Side-chain swaps in a nanobody against an archaeal protein

The target was the archaeal nascent polypeptide-associated complex protein.

Target sequence: MLGRKMSPRALARTLKRMGITVKEIPDATEVTIRTGTEIIVIEEPKIQVMKMQGEEIFQITGKTVRKPLVVEERIEIPDEDVKLVAEQVGCSLEEAEKALIESKGDIAEAIIRLRAEKK

Starting nanobody, numbered sequentially along the chain: QVQLQESGGGLVQAGGSLRLSCAASGRTSSIVLAGWFRQAPGKEREFVAAIIPVNGASKYVDSVKGRFTISRDNSKNTVYLEMNSLKPEDTAVYYCGASTTFFVVSSSGSDSFYWGQGTQVTVSS

Predicted structure:
Amino acid sequence: MLGRKMSPRALARTLKRMGITVKEIPDATEVTIRTGTEIIVIEEPKIQVMKMQGEEIFQITGKTVRKPLVVEERIEIPDEDVKLVAEQVGCSLEEAEKALIESKGDIAEAIIRLRAEKK
Amino acid sequence: QVQLQESGGGLVQAGGSLRLSCAASGRTSSIVLAGWFRQAPGKEREFVAAIIPVNGASKYVDSVKGRFTISRDNSKNTVYLEMNSLKPEDTAVYYCGASTTFFVVSSSGSDSFYWGQGTQVTVSS
Repeated sequence: MLGRKMSPRALARTLKRMGITVKEIPDATEVTIRTGTEIIVIEEPKIQVMKMQGEEIFQITGKTVRKPLVVEERIEIPDEDVKLVAEQVGCSLEEAEKALIESKGDIAEAIIRLRAEKK
Repeated sequence: QVQLQESGGGLVQAGGSLRLSCAASGRTSSIVLAGWFRQAPGKEREFVAAIIPVNGASKYVDSVKGRFTISRDNSKNTVYLEMNSLKPEDTAVYYCGASTTFFVVSSSGSDSFYWGQGTQVTVSS
């Protein structure tokens, strides 16, 4: 006579007792995988983690977007320029700094951009 | 959508060895956990060993540690159980099992776990 299959509950209990556990990582907004040639972004991922014998295995599903590597540009914005833009436009220092960063340090472009936004 | 076929069972004297095979077919790339279970007459089916195919990590029930080895050959979609130093108490029908989801450890994952038909192992004293 063929043996009976384990019930789903009994199977789950047995695996958990043997130290095979699974959890979900809730509310993840993205997974980023940085390789030597590209950046892979998985948006709104569903992430499950199985742990067995000290190893963690991740199962990740979601919308995948592939991007080239982008060297992070560090644009140093002098405080004087931030103050100048803020005074010229009549905006906060934070708004002026943001506009200067977006304009890659170009004061005239930052002023034009901010004036277009204030309309 | 996974089918499992065990082979390699038989009759062996105590102290002997057997190698069980579990060939998987169908959507085998989705298998995230595979393992061996056994059922002796009048007993519940019990865990023997499990393996994660992607990295080979494995776990054994204490009674078989050091005597049994689980392994896999992903190119053949096959999981093995090498059984050495067999004892009469190892006598059982051995079943291959595989899951296509991590949620097999919750009650909602039962329809993603697949069983083979079993292979008899008999160890005589």

All structures and changes in binding were computed, and none was checked by experiment.

The first nanobody mutant, S58D/F102Y/F113P, was predicted to bind much more weakly than the starting design. In the binder's CDR3 loop, F102 had rested on target strand residues including V22, M50 and I57, and F113 on the target's helical L11. No reliable binding pose emerged. Proline may have distorted the loop, though the new hydroxyl and charge could also have contributed.

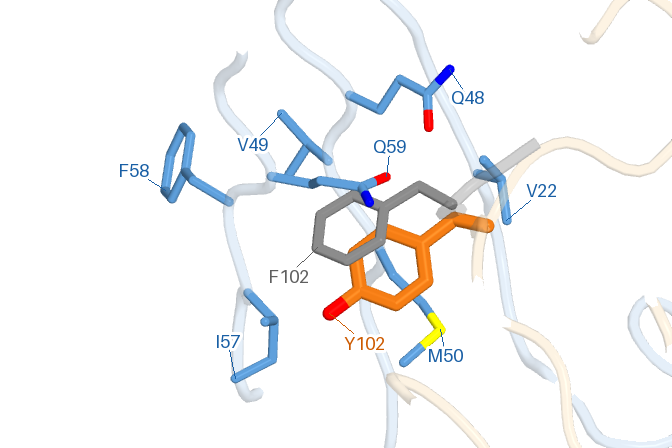
F102Y, with the old side chain gray, the new one orange and target residues, including V22, M50 and I57, blue. These views use one predicted model apiece and draw its polar contacts as dashes; only those that persist from model to model count as bonds in the text.

N55S/F102Y was predicted to weaken binding. Binder N55, in CDR2, had only grazed target E55 and I57. The mutant could not be placed with confidence, but a tyrosine hydroxyl may be ill suited to the largely nonpolar surface under position 102.

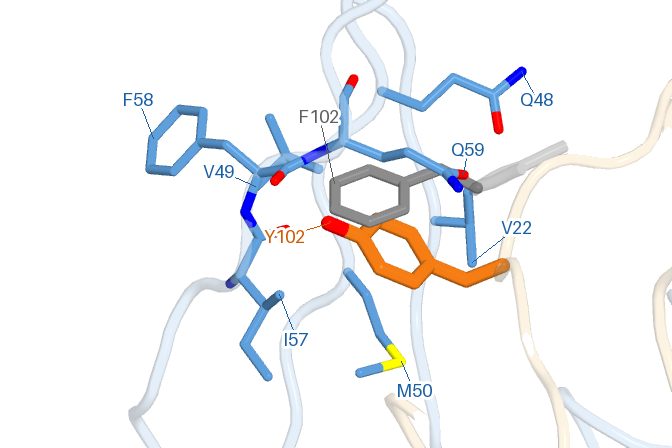
F102Y beside target Q48, M50, I57 and Q59.

For L33S/F102L/S110H, the prediction was weaker binding. The binder's L33, in CDR1, had met target M50, and its S110, in CDR3, target P8. The new pose was uncertain; shrinking both 33 and 102 may have uncovered the methionine they shared.

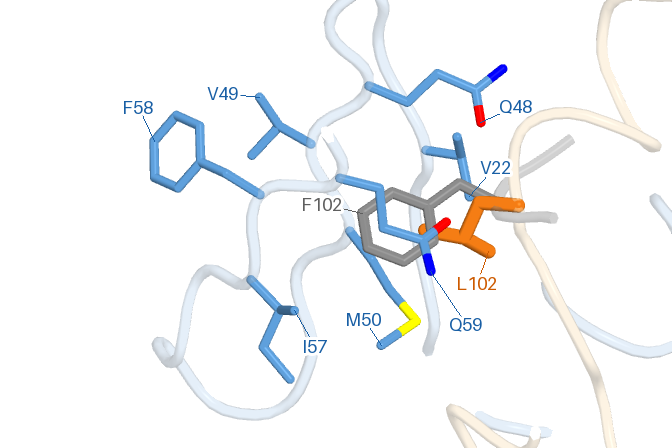
F102L beside target V22, M50 and I57.

L33D/F113L was predicted to weaken binding greatly, and gave no dependable pose. Aspartate would put a charge against target M50, where shedding water is costly, while leucine would offer target L11 less surface than a ring.

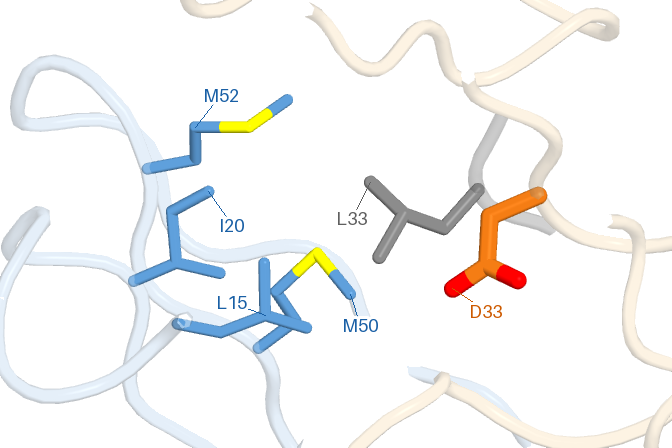
L33D near target L15, I20, M50 and M52.

S58A/F113Y was also predicted to bind far more weakly. Binder S58, in CDR2, had scarcely reached target M52 and Q53, so suspicion fell on the hydroxyl added near target L11. With no settled pose, an effect on CDR2 shape remained possible.

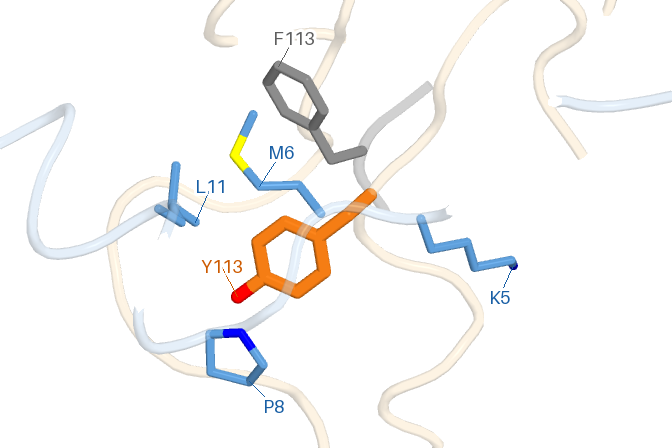
F113Y near target K5, M6, P8 and L11.

A34M/F102G/S110G brought a large predicted weakening and an unresolved pose. Binder A34, in CDR1, had made no lasting target contact. Glycine at 102 removed the ring that had covered the target's strands, and the two glycines may have loosened CDR3.

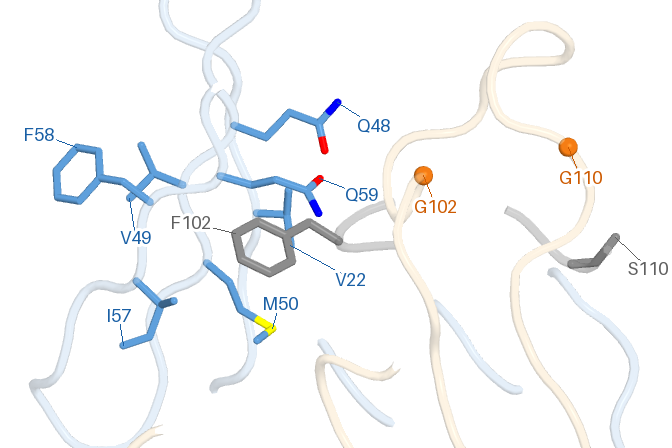
F102G/S110G laid onto the earlier pose, near target V22, M50 and I57.

L33V/K59Y/S107Q was predicted to bind much more weakly. The binder's K59, in CDR2, had lain against target M18 and M52, while its S107, in CDR3, skimmed target P8 and A12. A rigid tyrosine might fit poorly between the methionines, or valine fall short of target M50, but no clear pose distinguished these possibilities.

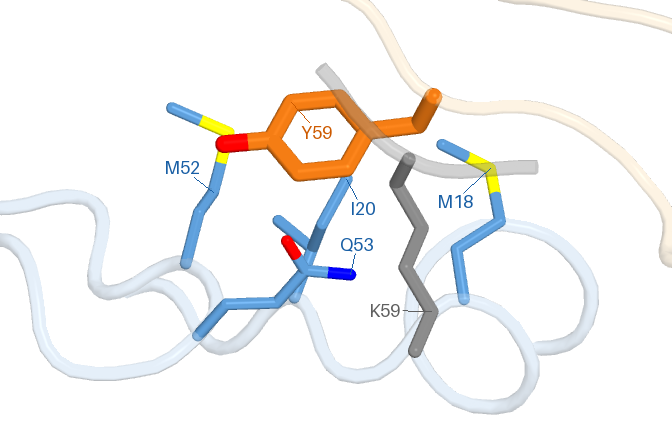
K59Y near target M18, I20, M52 and Q53.

A57W/V104L/F113W was predicted to weaken binding. In CDR2, W57 kept target E55 and added M52. In CDR3, W113 kept target L11, L104 exchanged L11 for A12 while holding L15, and F102 gained a backbone hydrogen bond to target Q48. However, binder V105 lost target L15, I20 and V22, suggesting that the bulkier side chains had lifted it from its hydrophobic seat.

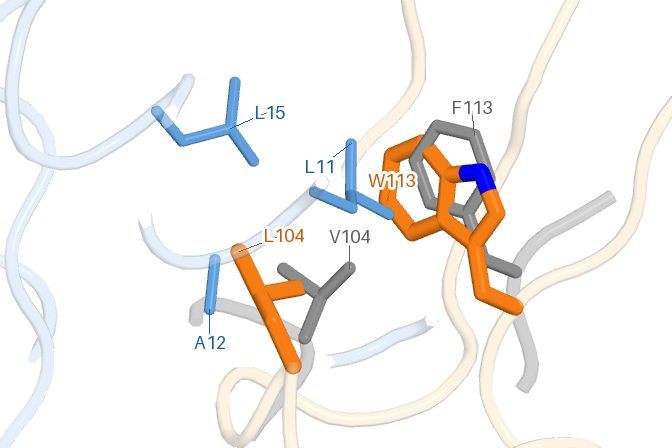
V104L/F113W beside target L11, A12 and L15.

Weaker binding was predicted for L33G/F103G/S106R. The glycines removed side chains that had met target M50, from position 33, and target E24 and Q48, from 103 in CDR3. Arginine replaced a serine just touching target A12. Lost packing was a plausible cause, although the pose was uncertain.

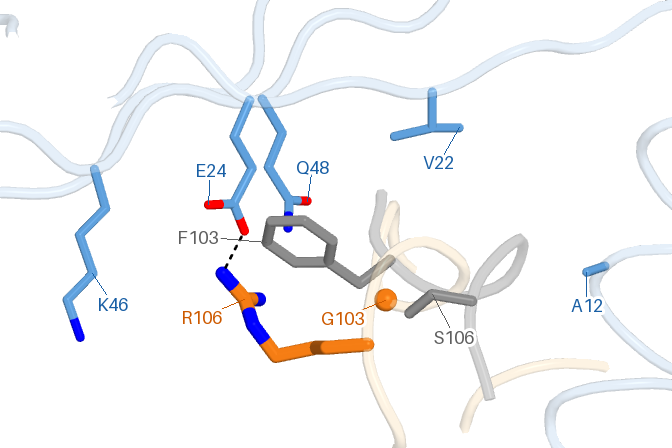
F103G/S106R near target A12, E24 and Q48.

A57I/S107G left predicted binding about unchanged. Binder I57 reached target Q53 as well as E55, and G107 stayed at the fringe of target P8 and A12. Elsewhere, binder Q39 lost target G3 and binder F102 lost target F58, perhaps offsetting the gain. The starting design remained the current lead.

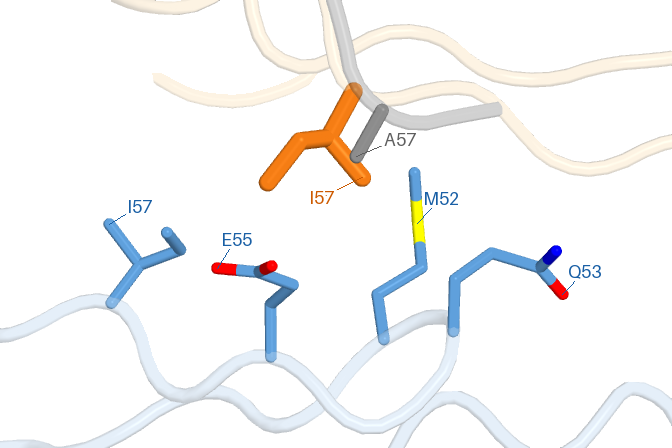
A57I beside target M52, Q53, E55 and I57.

F102V/F103R/S107E was predicted to bind more tightly and became the current lead. Binder E107 formed a salt bridge with R9 on the target helix, where serine had barely made contact. The smaller V102 gave up target V22, V49 and F58, kept Q48, M50, I57 and Q59, and added a backbone hydrogen bond to Q59. Binder R103 retained target Q48 but not E24, and binder V104 lost target L11. The new polar bonds may have outweighed the lost packing, but no single swap could be credited.

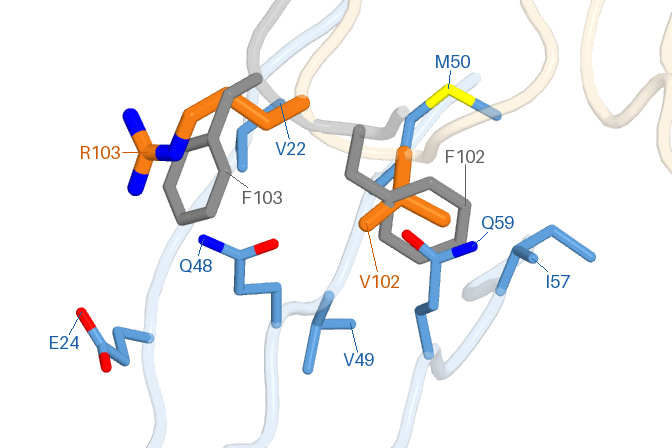
F102V/F103R beside target E24, Q48, M50 and Q59.

Made on this new lead, K59H/F113M was predicted to weaken binding sharply. Binder H59 kept target M18 and M52 and formed hydrogen bonds to Q53 and the M18 backbone, while binder M113 still met target L11. Binder V105 gained target T21, but binder L33 and R45 lost target M52 and K5, respectively. These modest shifts did not explain so large a loss.

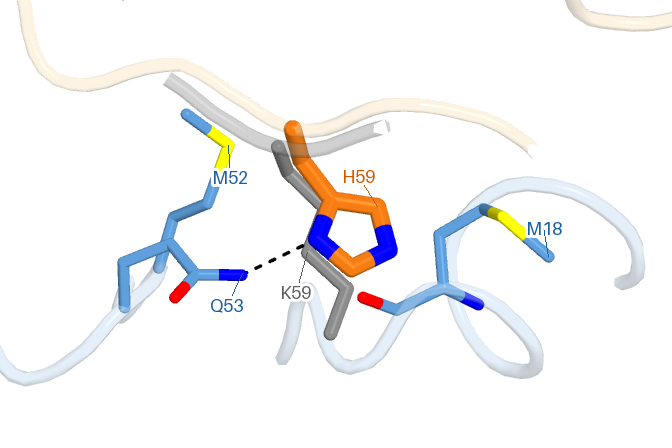
K59H beside target M18, M52 and Q53.

L33M/T101P/F113L was predicted to bind far more weakly, with no trustworthy pose. In the current lead, L33 covered target M50 and M52, and T101 brushed target Q59. Proline may have disturbed the backbone bond of the neighbouring V102, and the ring over target L11 was gone too.

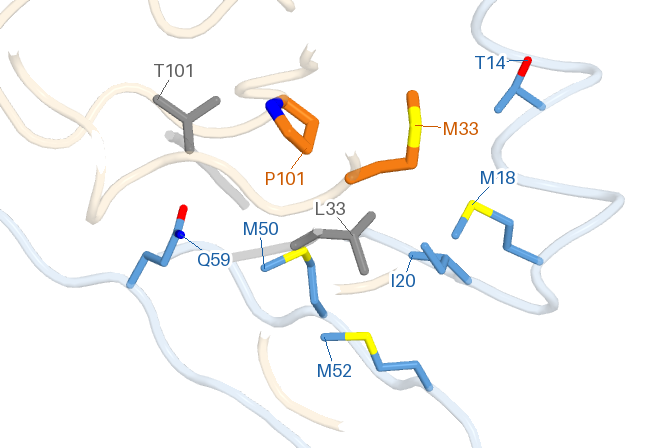
L33M/T101P near target M50, M52 and Q59.

A large predicted weakening followed I52E/T100V/F113I. Binder I52, in CDR2, had nestled among target M50, M52 and I57, a poor setting for a carboxylate. The pose was undetermined, and the swaps at 100, near target Q59, and 113, on target L11, may have added to the cost.

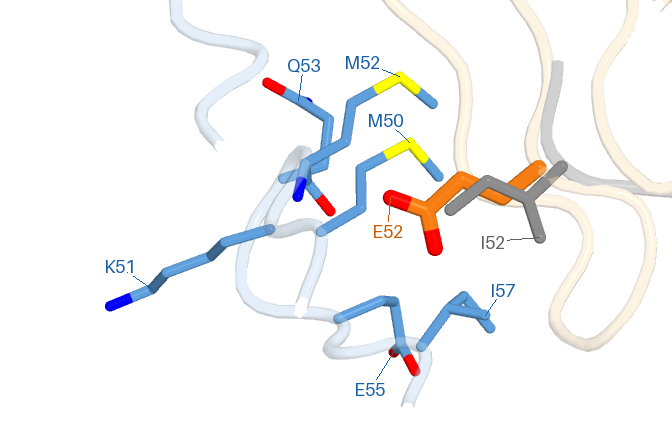
I52E laid onto the earlier pose, near target M50, M52 and I57.

I52V/K59R/S106V was predicted to weaken binding greatly. Valine at 52 offered the same hydrophobic cluster less surface, and arginine brought a broader charged group toward target M18 and M52; binder S106 had lacked a steady partner. Without a reliable pose, the size of the loss went unexplained.

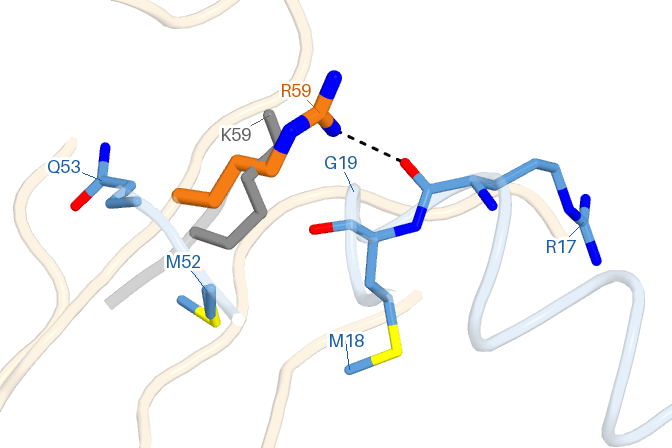
K59R near target M18, M52 and Q53.

V32L/G109P/F113L was predicted to bind much more weakly and could not be placed reliably. Binder V32, in CDR1, had hardly touched target M50, and G109, in CDR3, had no stable contact. Proline may have forced a different loop shape, while leucine again replaced the ring on target L11.

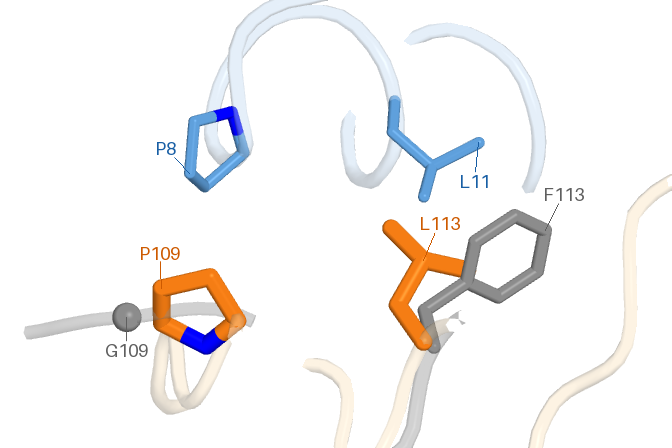
G109P/F113L laid onto the earlier pose, near target P8 and L11.

Much weaker binding was also predicted for S58L/G109T. In the current lead, S58 made a backbone hydrogen bond to target Q53. No firm pose was found, and since neither position had supplied much packing, altered loop conformation was a reasonable guess: glycine allows turns that threonine resists.

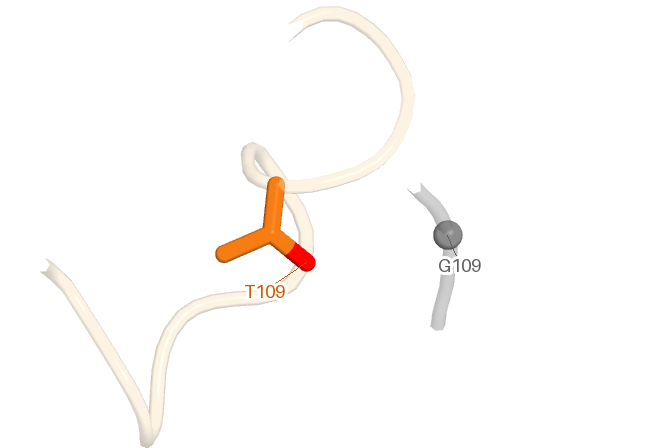
G109T laid onto the earlier pose, with no target residue near enough to draw.

K59T/S106Q was predicted to strengthen binding and became the current lead. Binder T59 released target M18, kept M52 and Q53, and formed a hydrogen bond to Q53. Binder Q106 lightly touched target A12 and V22, and binder V104 gained target M50. Histidine at 59 had also bonded to Q53 in a mutant that fared badly, so threonine's compactness may have mattered, though its effect was not separated from that of Q106.

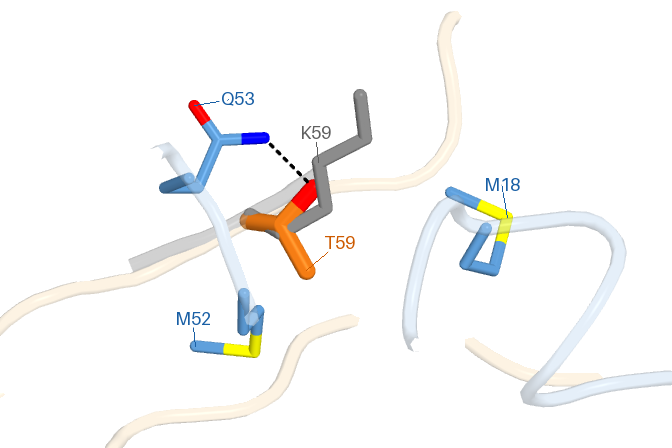
K59T beside target M18, M52 and Q53.

The best design overall carried K59T/F102V/F103R/S106Q/S107E. It was predicted to bind far more tightly than the start, with moderate confidence in the modelled interface.

Final sequence: QVQLQESGGGLVQAGGSLRLSCAASGRTSSIVLAGWFRQAPGKEREFVAAIIPVNGASTYVDSVKGRFTISRDNSKNTVYLEMNSLKPEDTAVYYCGASTTVRVVQESGSDSFYWGQGTQVTVSS

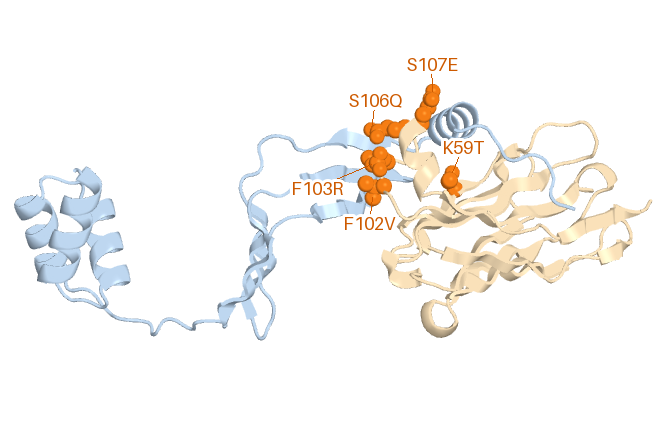
The final complex, with the target pale blue, the binder pale orange and side chains changed from the start as orange spheres.

The predictions favored a hydrophobic centre with polar bonds around it. Binder L33 and I52 covered target M50 and M52, and valines at 102, 104 and 105 spanned the target's strands and helix. Framework aromatics F37, F47 and W115, with F113 in CDR3, covered target M6, L11 and L15, while binder R45 and Y95 bonded to the target's N-terminal backbone. At the rim, the favored combination included an acid at 107 for target R9, a small hydrogen-bonding side chain at 59 for target Q53, and backbone bonds from 100 and 102 to target Q59.

The predictions argued against charge at binder positions 33 and 52, tyrosine at 102, proline in CDR3, and replacing binder S58 or G109. Every mutant that altered the binder's L33, I52 or F113 was predicted to bind more weakly, so these looked best kept, although none was ever swapped alone.